# Shaping a minibinder for an IDEAL domain-containing protein

A tryptophan on a helix is the landmark of this binding site, which spans helices, loops and strands of an IDEAL domain-containing protein from Bacillaceae. The binder is a helical miniprotein of 94 residues.

Target sequence: MNQLHQQSLYQKGDWVKGKSVHDELIHGYVESVNNYLGTIKIFVLECDNPETVGKTIETFQNRIAQLEEPDFEKDESYLLNLIEVSLITKDKEWFMELSDQLNQLRNESEEVIPC

Starting binder: GIEEVRKELRGIFNEFAAIVQEKFKTISLDELEKLYNEYLDKIAALLKEVFKYNRSKRYRNLRRMYRKILKVTYKKLKRRLKEYKKRKAAGEIQ

Computed backbone of the complex, before any changes:
Amino acid sequence: MNQLHQQSLYQKGDWVKGKSVHDELIHGYVESVNNYLGTIKIFVLECDNPETVGKTIETFQNRIAQLEEPDFEKDESYLLNLIEVSLITKDKEWFMELSDQLNQLRNESEEVIPC
Amino acid sequence: GIEEVRKELRGIFNEFAAIVQEKFKTISLDELEKLYNEYLDKIAALLKEVFKYNRSKRYRNLRRMYRKILKVTYKKLKRRLKEYKKRKAAGEIQ
Repeated sequence: MNQLHQQSLYQKGDWVKGKSVHDELIHGYVESVNNYLGTIKIFVLECDNPETVGKTIETFQNRIAQLEEPDFEKDESYLLNLIEVSLITKDKEWFMELSDQLNQLRNESEEVIPC
Repeated sequence: GIEEVRKELRGIFNEFAAIVQEKFKTISLDELEKLYNEYLDKIAALLKEVFKYNRSKRYRNLRRMYRKILKVTYKKLKRRLKEYKKRKAAGEIQ
């Protein structure tokens, strides 16, 4: 069986959750992937073992999963940062799309709090 | 505090965007991807350094958001660069 030839679902920088080889519950980001061994190195940002937090650990790819992203499009700071980038790159169409999203977000927030 | 980290992350993104915009007509797709990965590493390094001194949950979410900002920016610029190269090869712009 050629399970070791399967293309990795993980890339450097991906945010992941799972278990270490010692069954510690971890959240962190991918530093490197070894598709030959089916292993992955993760910089640990959260763990039920405090001593593992801040360390890079190696575990198996089948012991981890991608972490769902928050809905950043509902975060004003996210939109403001992209708007600035759109100005730097002189992308007028993108700037207008992002500005419309920001205005919609602000209007929804104001309509929910009627004073 | 966290606002200073936000300013530093914002600077990293703006620097990436500015470099690509300046080199837009000459940069290859491979060079763009290499630059993107370099700036991912800069974000990771900054947040590792902050994490040594502050392990609050706020900083974990900050990394996720700014990594996403960089990825979205990269995809947008890559699409524009592909379109530019296609039009230039067809003789539609000079």

Every structure and every effect on binding described here comes from computation, not experiment. Each round makes one substitution in the template, meaning the best design so far, and is judged against it.

## Round 1: Arg80→Pro

Q: Arg80, on binder helix 3, forms a salt bridge with target Asp91 and a hydrogen bond to the backbone of target Thr89. What happens with proline here?

A: The variant scores far below the template, and the model cannot place it reliably on the target. Proline lacks a backbone amide hydrogen and probably disrupts the helix, besides removing the charge.

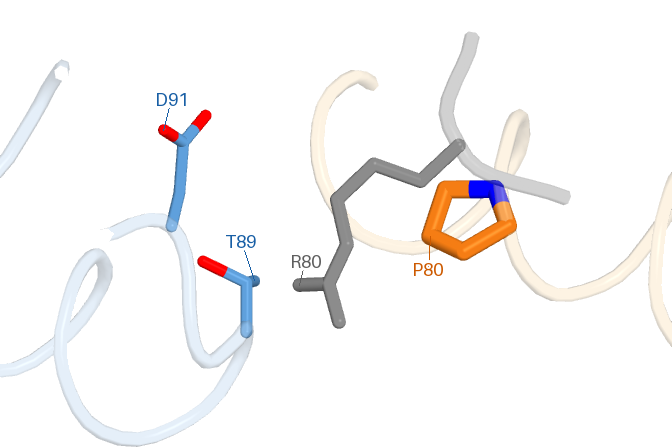
Arg80→Pro beside target Thr89 and Asp91, with the old side chain in gray, the new one in orange and target residues in blue. In every panel, a dashed line is a polar contact in that particular model; the discussion ignores those that don't recur across predictions.

## Round 2: Phe51→His

Q: Phe51, on binder helix 2, rests against target Phe43, Leu45, Val53 and Gly54. How does histidine compare?

A: Predicted binding is about the same, and the template stays. The smaller ring still reaches Leu45 and Val53, which suggests that this patch need not be fully covered.

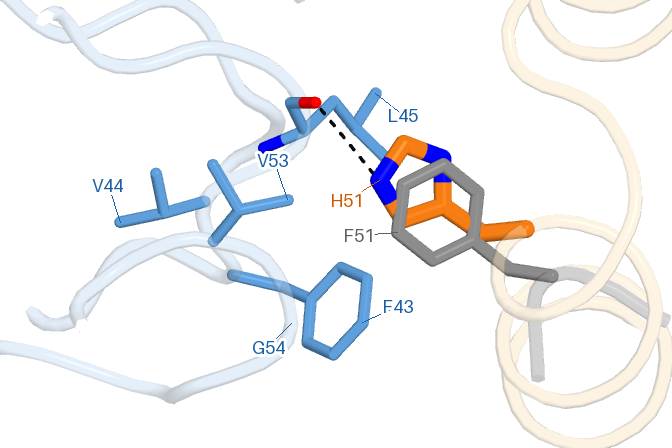
Phe51→His with target Phe43, Leu45, Val53 and Gly54.

## Round 3: Leu77→His

Q: Leu77, on binder helix 3, lies against target Thr89. What does histidine do in its place?

A: It is predicted to weaken binding. His77 keeps the contact and adds a hydrogen bond to Thr89, while binder Arg80 loses its bond to that residue's backbone. The new bond may not repay the cost of taking a polar ring out of water.

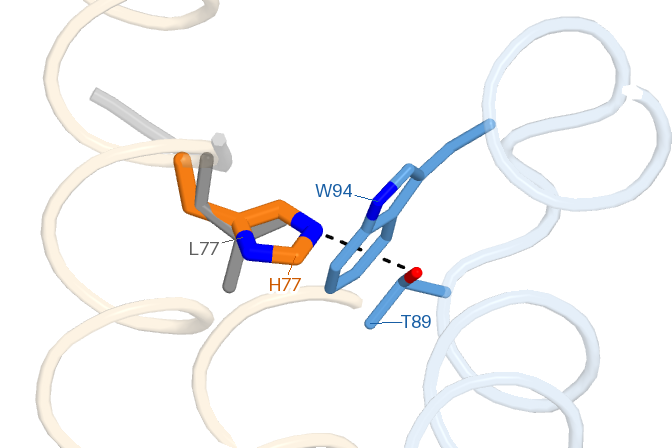
Leu77→His near target Thr89 and Trp94.

## Round 4: Arg10→His

Q: On binder helix 1, Arg10 makes a salt bridge with target Glu84. What follows if it becomes histidine?

A: The variant scores level with the template and is not kept. His10 hydrogen-bonds to target Asn81 and Glu84, plausibly making up for the salt bridge. Elsewhere, the backbone of binder Ala44 gains a hydrogen bond to target Tyr29.

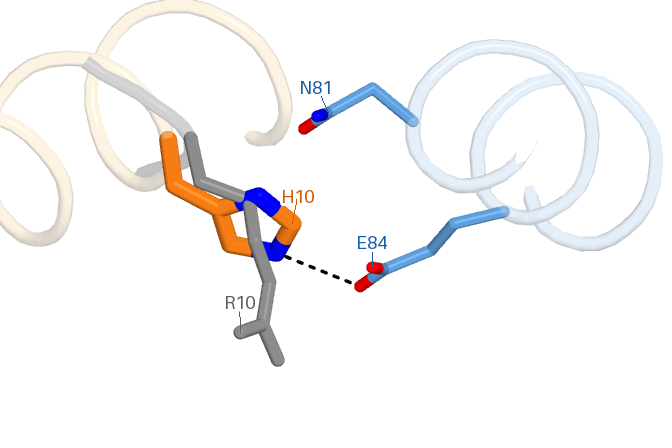
Arg10→His with target Asn81 and Glu84.

## Round 5: Leu40→Phe

Q: Leu40, on binder helix 2, only grazes target Lys12. How does phenylalanine fare?

A: This design is less likely to bind, by the model. The ring meets target Lys12, Gly13 and Tyr29, but binder Arg64 loses its hold on target Leu67 and the Glu68 backbone. Added bulk in one place may unsettle the fit in another.

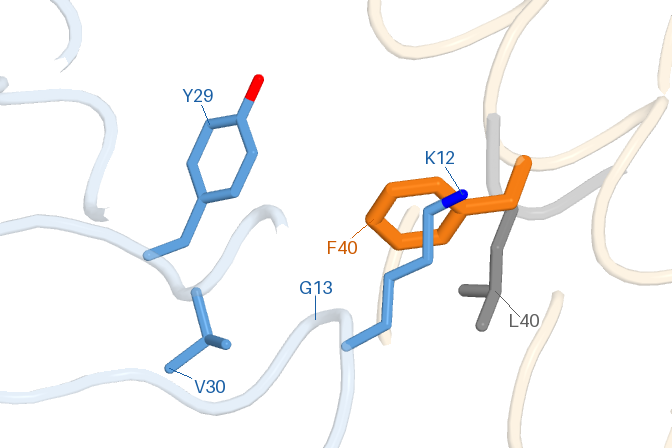
Leu40→Phe beside target Lys12, Gly13 and Tyr29.

## Round 6: Lys68→Val

Q: Lys68, on binder helix 3, pairs with target Glu69 and lies along target Phe72 and Tyr78. What is the effect of valine?

A: Expected affinity hardly moves, so lysine stays. Valine touches Glu69 and Phe72 without the salt bridge or the Tyr78 contact, suggesting that neither is essential.

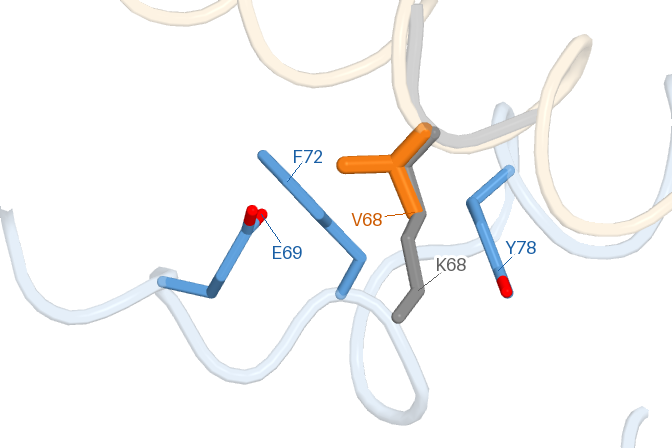
Lys68→Val among target Glu69, Phe72 and Tyr78.

## Round 7: Lys48→Met

Q: Lys48, on binder helix 2, forms a salt bridge with target Glu31 and leans on target Phe43. What if it becomes methionine?

A: The two designs score alike, and the template is unchanged. Methionine keeps the Phe43 contact, so a long neutral chain seems an adequate replacement for the charged one.

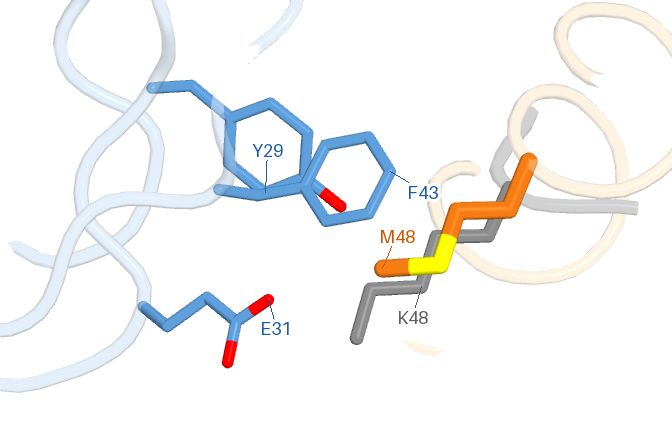
Lys48→Met with target Tyr29, Glu31 and Phe43.

## Round 8: Gln21→His

Q: Gln21, on binder helix 1, touches target Thr89. How does the design respond to histidine?

A: Binding is predicted to hold steady, and glutamine remains. His21 adds a hydrogen bond to the Thr89 backbone and a contact with target Lys90. These may be worth little more than the interactions with water they replace.

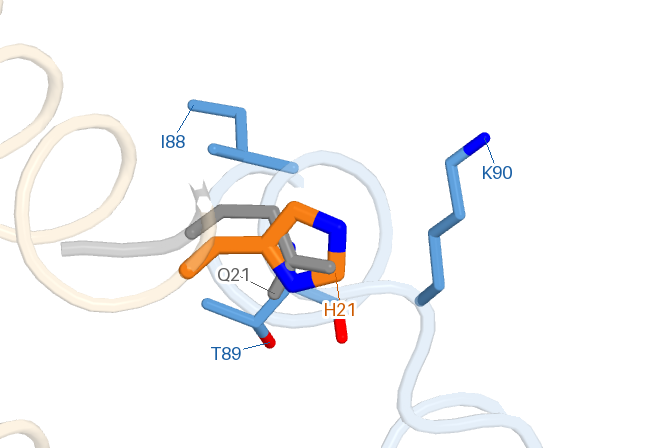
Gln21→His near target Ile88, Thr89 and Lys90.

## Round 9: Lys68→Arg

Q: Binder Lys68 sits against target Glu69, Phe72 and Tyr78. What does arginine change?

A: The design is about as likely to bind, by the model, and is not adopted. Arginine preserves the salt bridge and both aromatic contacts. Together with valine, it points to a tolerant position.

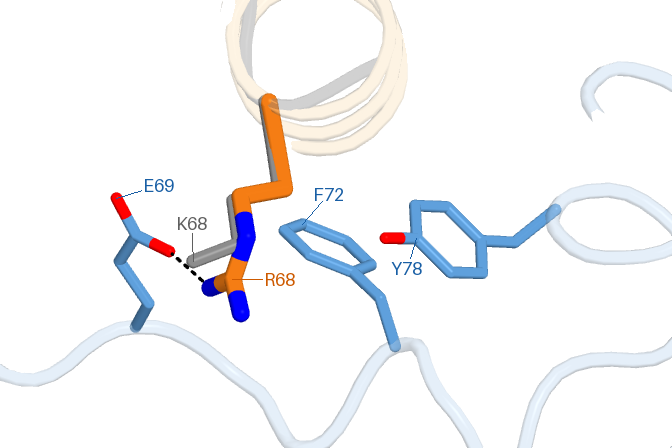
Lys68→Arg among target Glu69, Phe72 and Tyr78.

## Round 10: Phe51→Gln

Q: Binder Phe51 covers target Phe43, Leu45, Val53 and Gly54. What happens when glutamine replaces the ring?

A: Predicted binding stays much the same, as does the template. Gln51 touches only Leu45, but also hydrogen-bonds to its backbone, which may offset the lost packing.

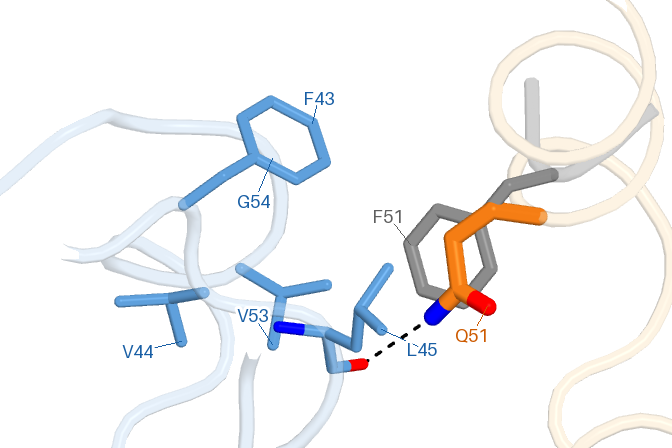
Phe51→Gln with target Phe43, Leu45, Val53 and Gly54.

## Round 11: Leu40→Pro

Q: Binder Leu40 makes just a glancing contact with target Lys12. How does proline fare here?

A: It is predicted to diminish binding severely, and no dependable bound arrangement emerges. The likely cause is distortion of helix 2. A residue that contributes little contact can still support the fold.

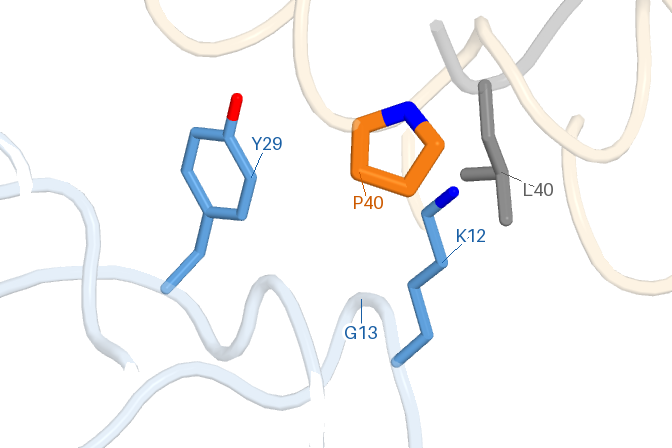
Leu40→Pro beside target Lys12, Gly13 and Tyr29.

## Round 12: Arg60→Gln

Q: Arg60, on binder helix 3, contacts target Trp15 and Leu45 and forms a salt bridge with target Glu46. What comes of glutamine?

A: The substitution is predicted to boost binding greatly, and this design becomes the template. Gln60 keeps the Trp15 and Leu45 contacts, and its backbone hydrogen-bonds to target Tyr29. Binder Lys57 takes over the bridge to Glu46, while binder Arg67 gains a bond to the backbone of target Lys12. The shorter side chain may let the helix settle better while a neighbor supplies the charge.

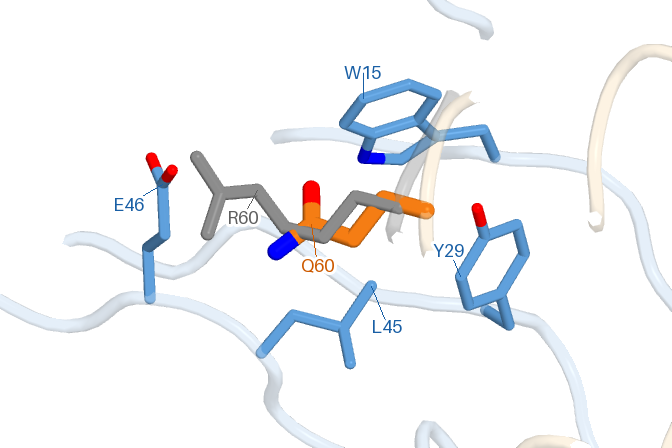
Arg60→Gln with target Trp15, Tyr29, Leu45 and Glu46.

## Round 13: Arg80→Lys

Q: Binder Arg80 engages target Asp91 and the backbone of target Thr89. How does lysine compare?

A: It scores on a par with the template, which keeps arginine. Lysine holds the salt bridge but not the hydrogen bond. That bond therefore looks dispensable, and its loss is unlikely to explain round 3 alone.

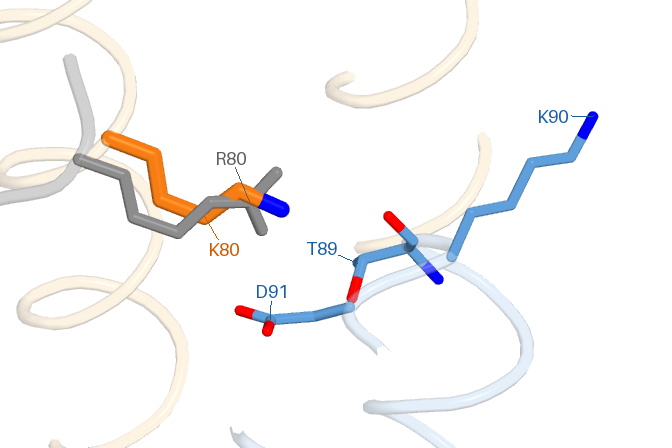
Arg80→Lys near target Thr89, Lys90 and Asp91.

## Round 14: Arg64→Val

Q: Arg64, on binder helix 3, now touches target Trp15, Tyr29 and Pro70 and hydrogen-bonds to the target's Glu68 backbone. What does valine do?

A: Valine is expected to reduce affinity. It contacts target Trp15, Glu69 and Phe72, but the hydrogen bond is gone, and binder Met65, Arg67 and Lys68 also lose interactions. A short, branched side chain probably cannot span the target's strands and loop as arginine does.

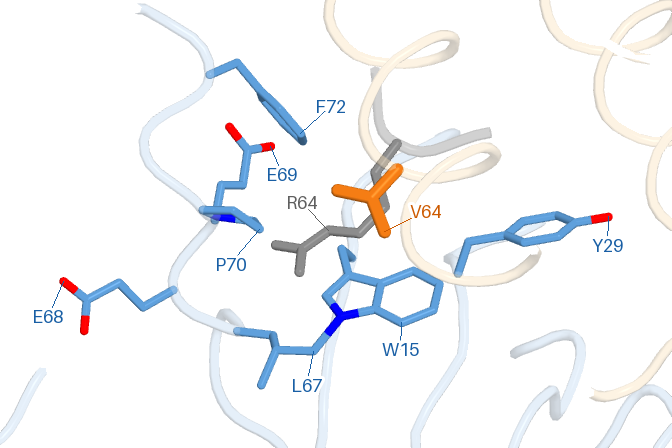
Arg64→Val with target Trp15, Tyr29, Glu68, Pro70 and Phe72.

## Round 15: Ile69→Met

Q: Ile69, on binder helix 3, nestles against Tyr78, Asn81 and Leu82 of a target helix. What is the effect of methionine?

A: Methionine is predicted to strengthen binding and joins Gln60 in the template. It touches the same residues, but binder Phe13 now reaches Asn81 and Leu82, and binder Asn14 hydrogen-bonds to Asn81. The flexible, unbranched chain may make room for helix 1, outweighing the loss of the bridge from binder Lys68 to target Glu69.

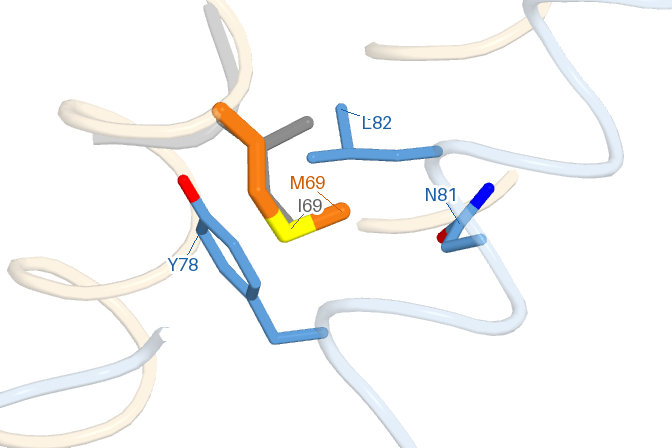
Ile69→Met against target Tyr78, Asn81 and Leu82.

## Round 16: Arg67→Gln

Q: Arg67, on binder helix 3, forms salt bridges with target Asp14 and Glu69, touches target Gly13 and bonds to the target's Lys12 backbone. What if it becomes glutamine?

A: Expected affinity is essentially unchanged, and arginine stays. Gln67 merely brushes Gly13. Neighbors may compensate, since binder Lys68 regains its bridge to Glu69 and binder Arg64 bonds to the backbone of target Leu67.

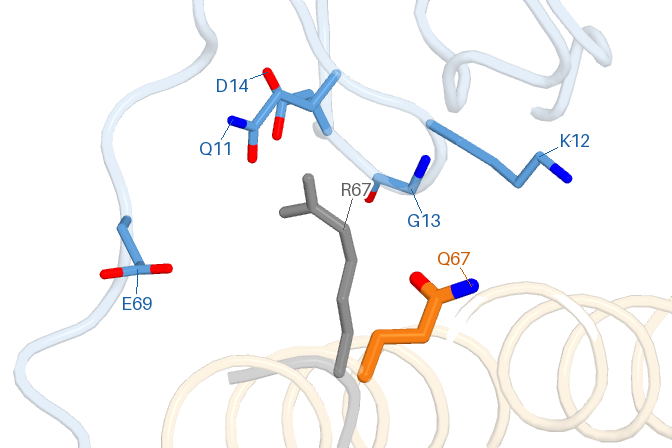
Arg67→Gln with target Lys12, Gly13, Asp14 and Glu69.

## Round 17: Lys48→Glu

Q: Binder Lys48 pairs with target Glu31 and rests on target Phe43. How does glutamate fare?

A: By the model, this variant is far less likely to bind. The binder shifts, Glu48 scarcely reaches target Tyr29, and binder Phe51 loses most of its patch. Since neutral methionine is tolerated in round 7, repulsion from Glu31 is a likelier cause than the missing salt bridge alone.

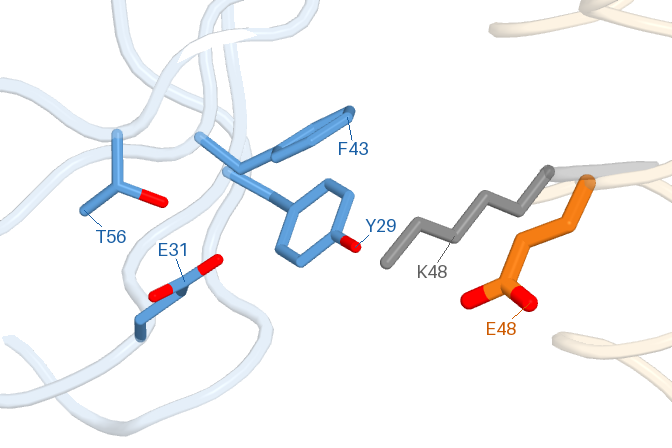
Lys48→Glu near target Tyr29, Glu31 and Phe43.

## Round 18: Arg10→Ile

Q: Binder Arg10 has its salt bridge with target Glu84. What happens with isoleucine?

A: Isoleucine is predicted to weaken binding sharply. The binder moves, bringing Ile10 against target Asp75, and binder Asn14, Arg63 and Arg67 lose polar contacts. Given the result with histidine, this position seems to need a polar partner for Glu84, though not necessarily arginine.

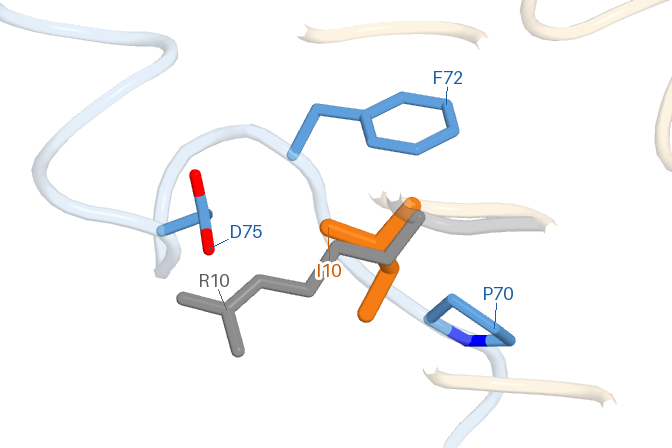
Arg10→Ile with target Pro70, Phe72 and Asp75, the old binder superimposed on the new pose.

## Round 19: Ala44→Leu

Q: Ala44, on binder helix 2, is only just in reach of target Tyr29. What does leucine do here?

A: Leucine is expected to enhance affinity and is carried forward. It fits against target Lys12, Gly13 and Tyr29, probably filling space that alanine leaves empty. That appears to outweigh the hydrogen bonds lost by binder Asn14 and Arg63.

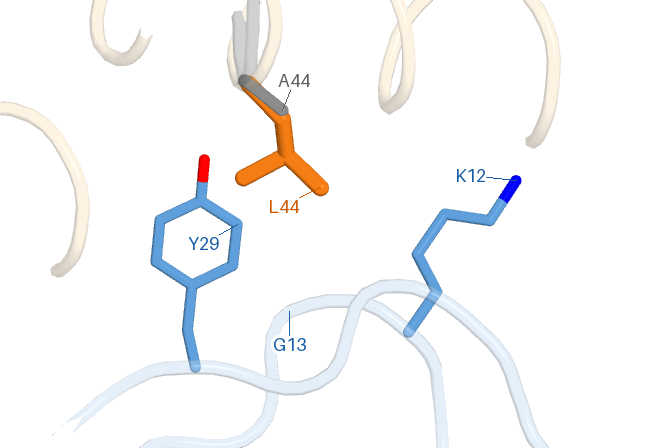
Ala44→Leu beside target Lys12, Gly13 and Tyr29.

## The resulting design

The best design combines Arg60→Gln, Ile69→Met and Ala44→Leu. It scores far above the start, and its interface is predicted with confidence.

Final binder: GIEEVRKELRGIFNEFAAIVQEKFKTISLDELEKLYNEYLDKILALLKEVFKYNRSKRYQNLRRMYRKMLKVTYKKLKRRLKEYKKRKAAGEIQ

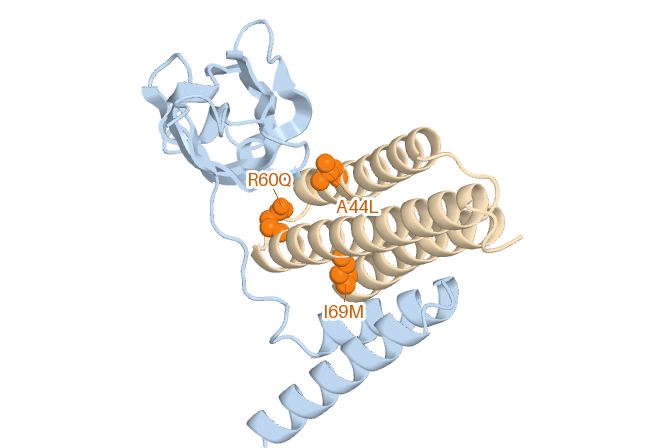
The whole final complex, with the target in pale blue, the binder in pale orange and side chains that differ from the start as orange spheres.

## What this target wants from a binder

Against the target's strands, the predictions favor leucine at binder position 44, next to target Tyr29, and glutamine at 60, on target Leu45, with binder Lys57 pairing with target Glu46. Arginine is preferred to valine at 64, beside target Trp15.

Against the target's helices, they favor methionine at binder position 69 and leucine over histidine at 77. Position 10 does best with a polar partner for target Glu84, and either arginine or lysine at 80 suits target Asp91. Binder positions 21, 51, 67 and 68 accept the substitutions tried with little predicted effect.

The predictions argue against proline at helical positions 40 and 80, a negative charge at 48 facing target Glu31, isoleucine at 10 and phenylalanine at 40. Extra contacts at one residue do not reliably improve predicted binding, so each side chain is best judged by how the whole interface responds.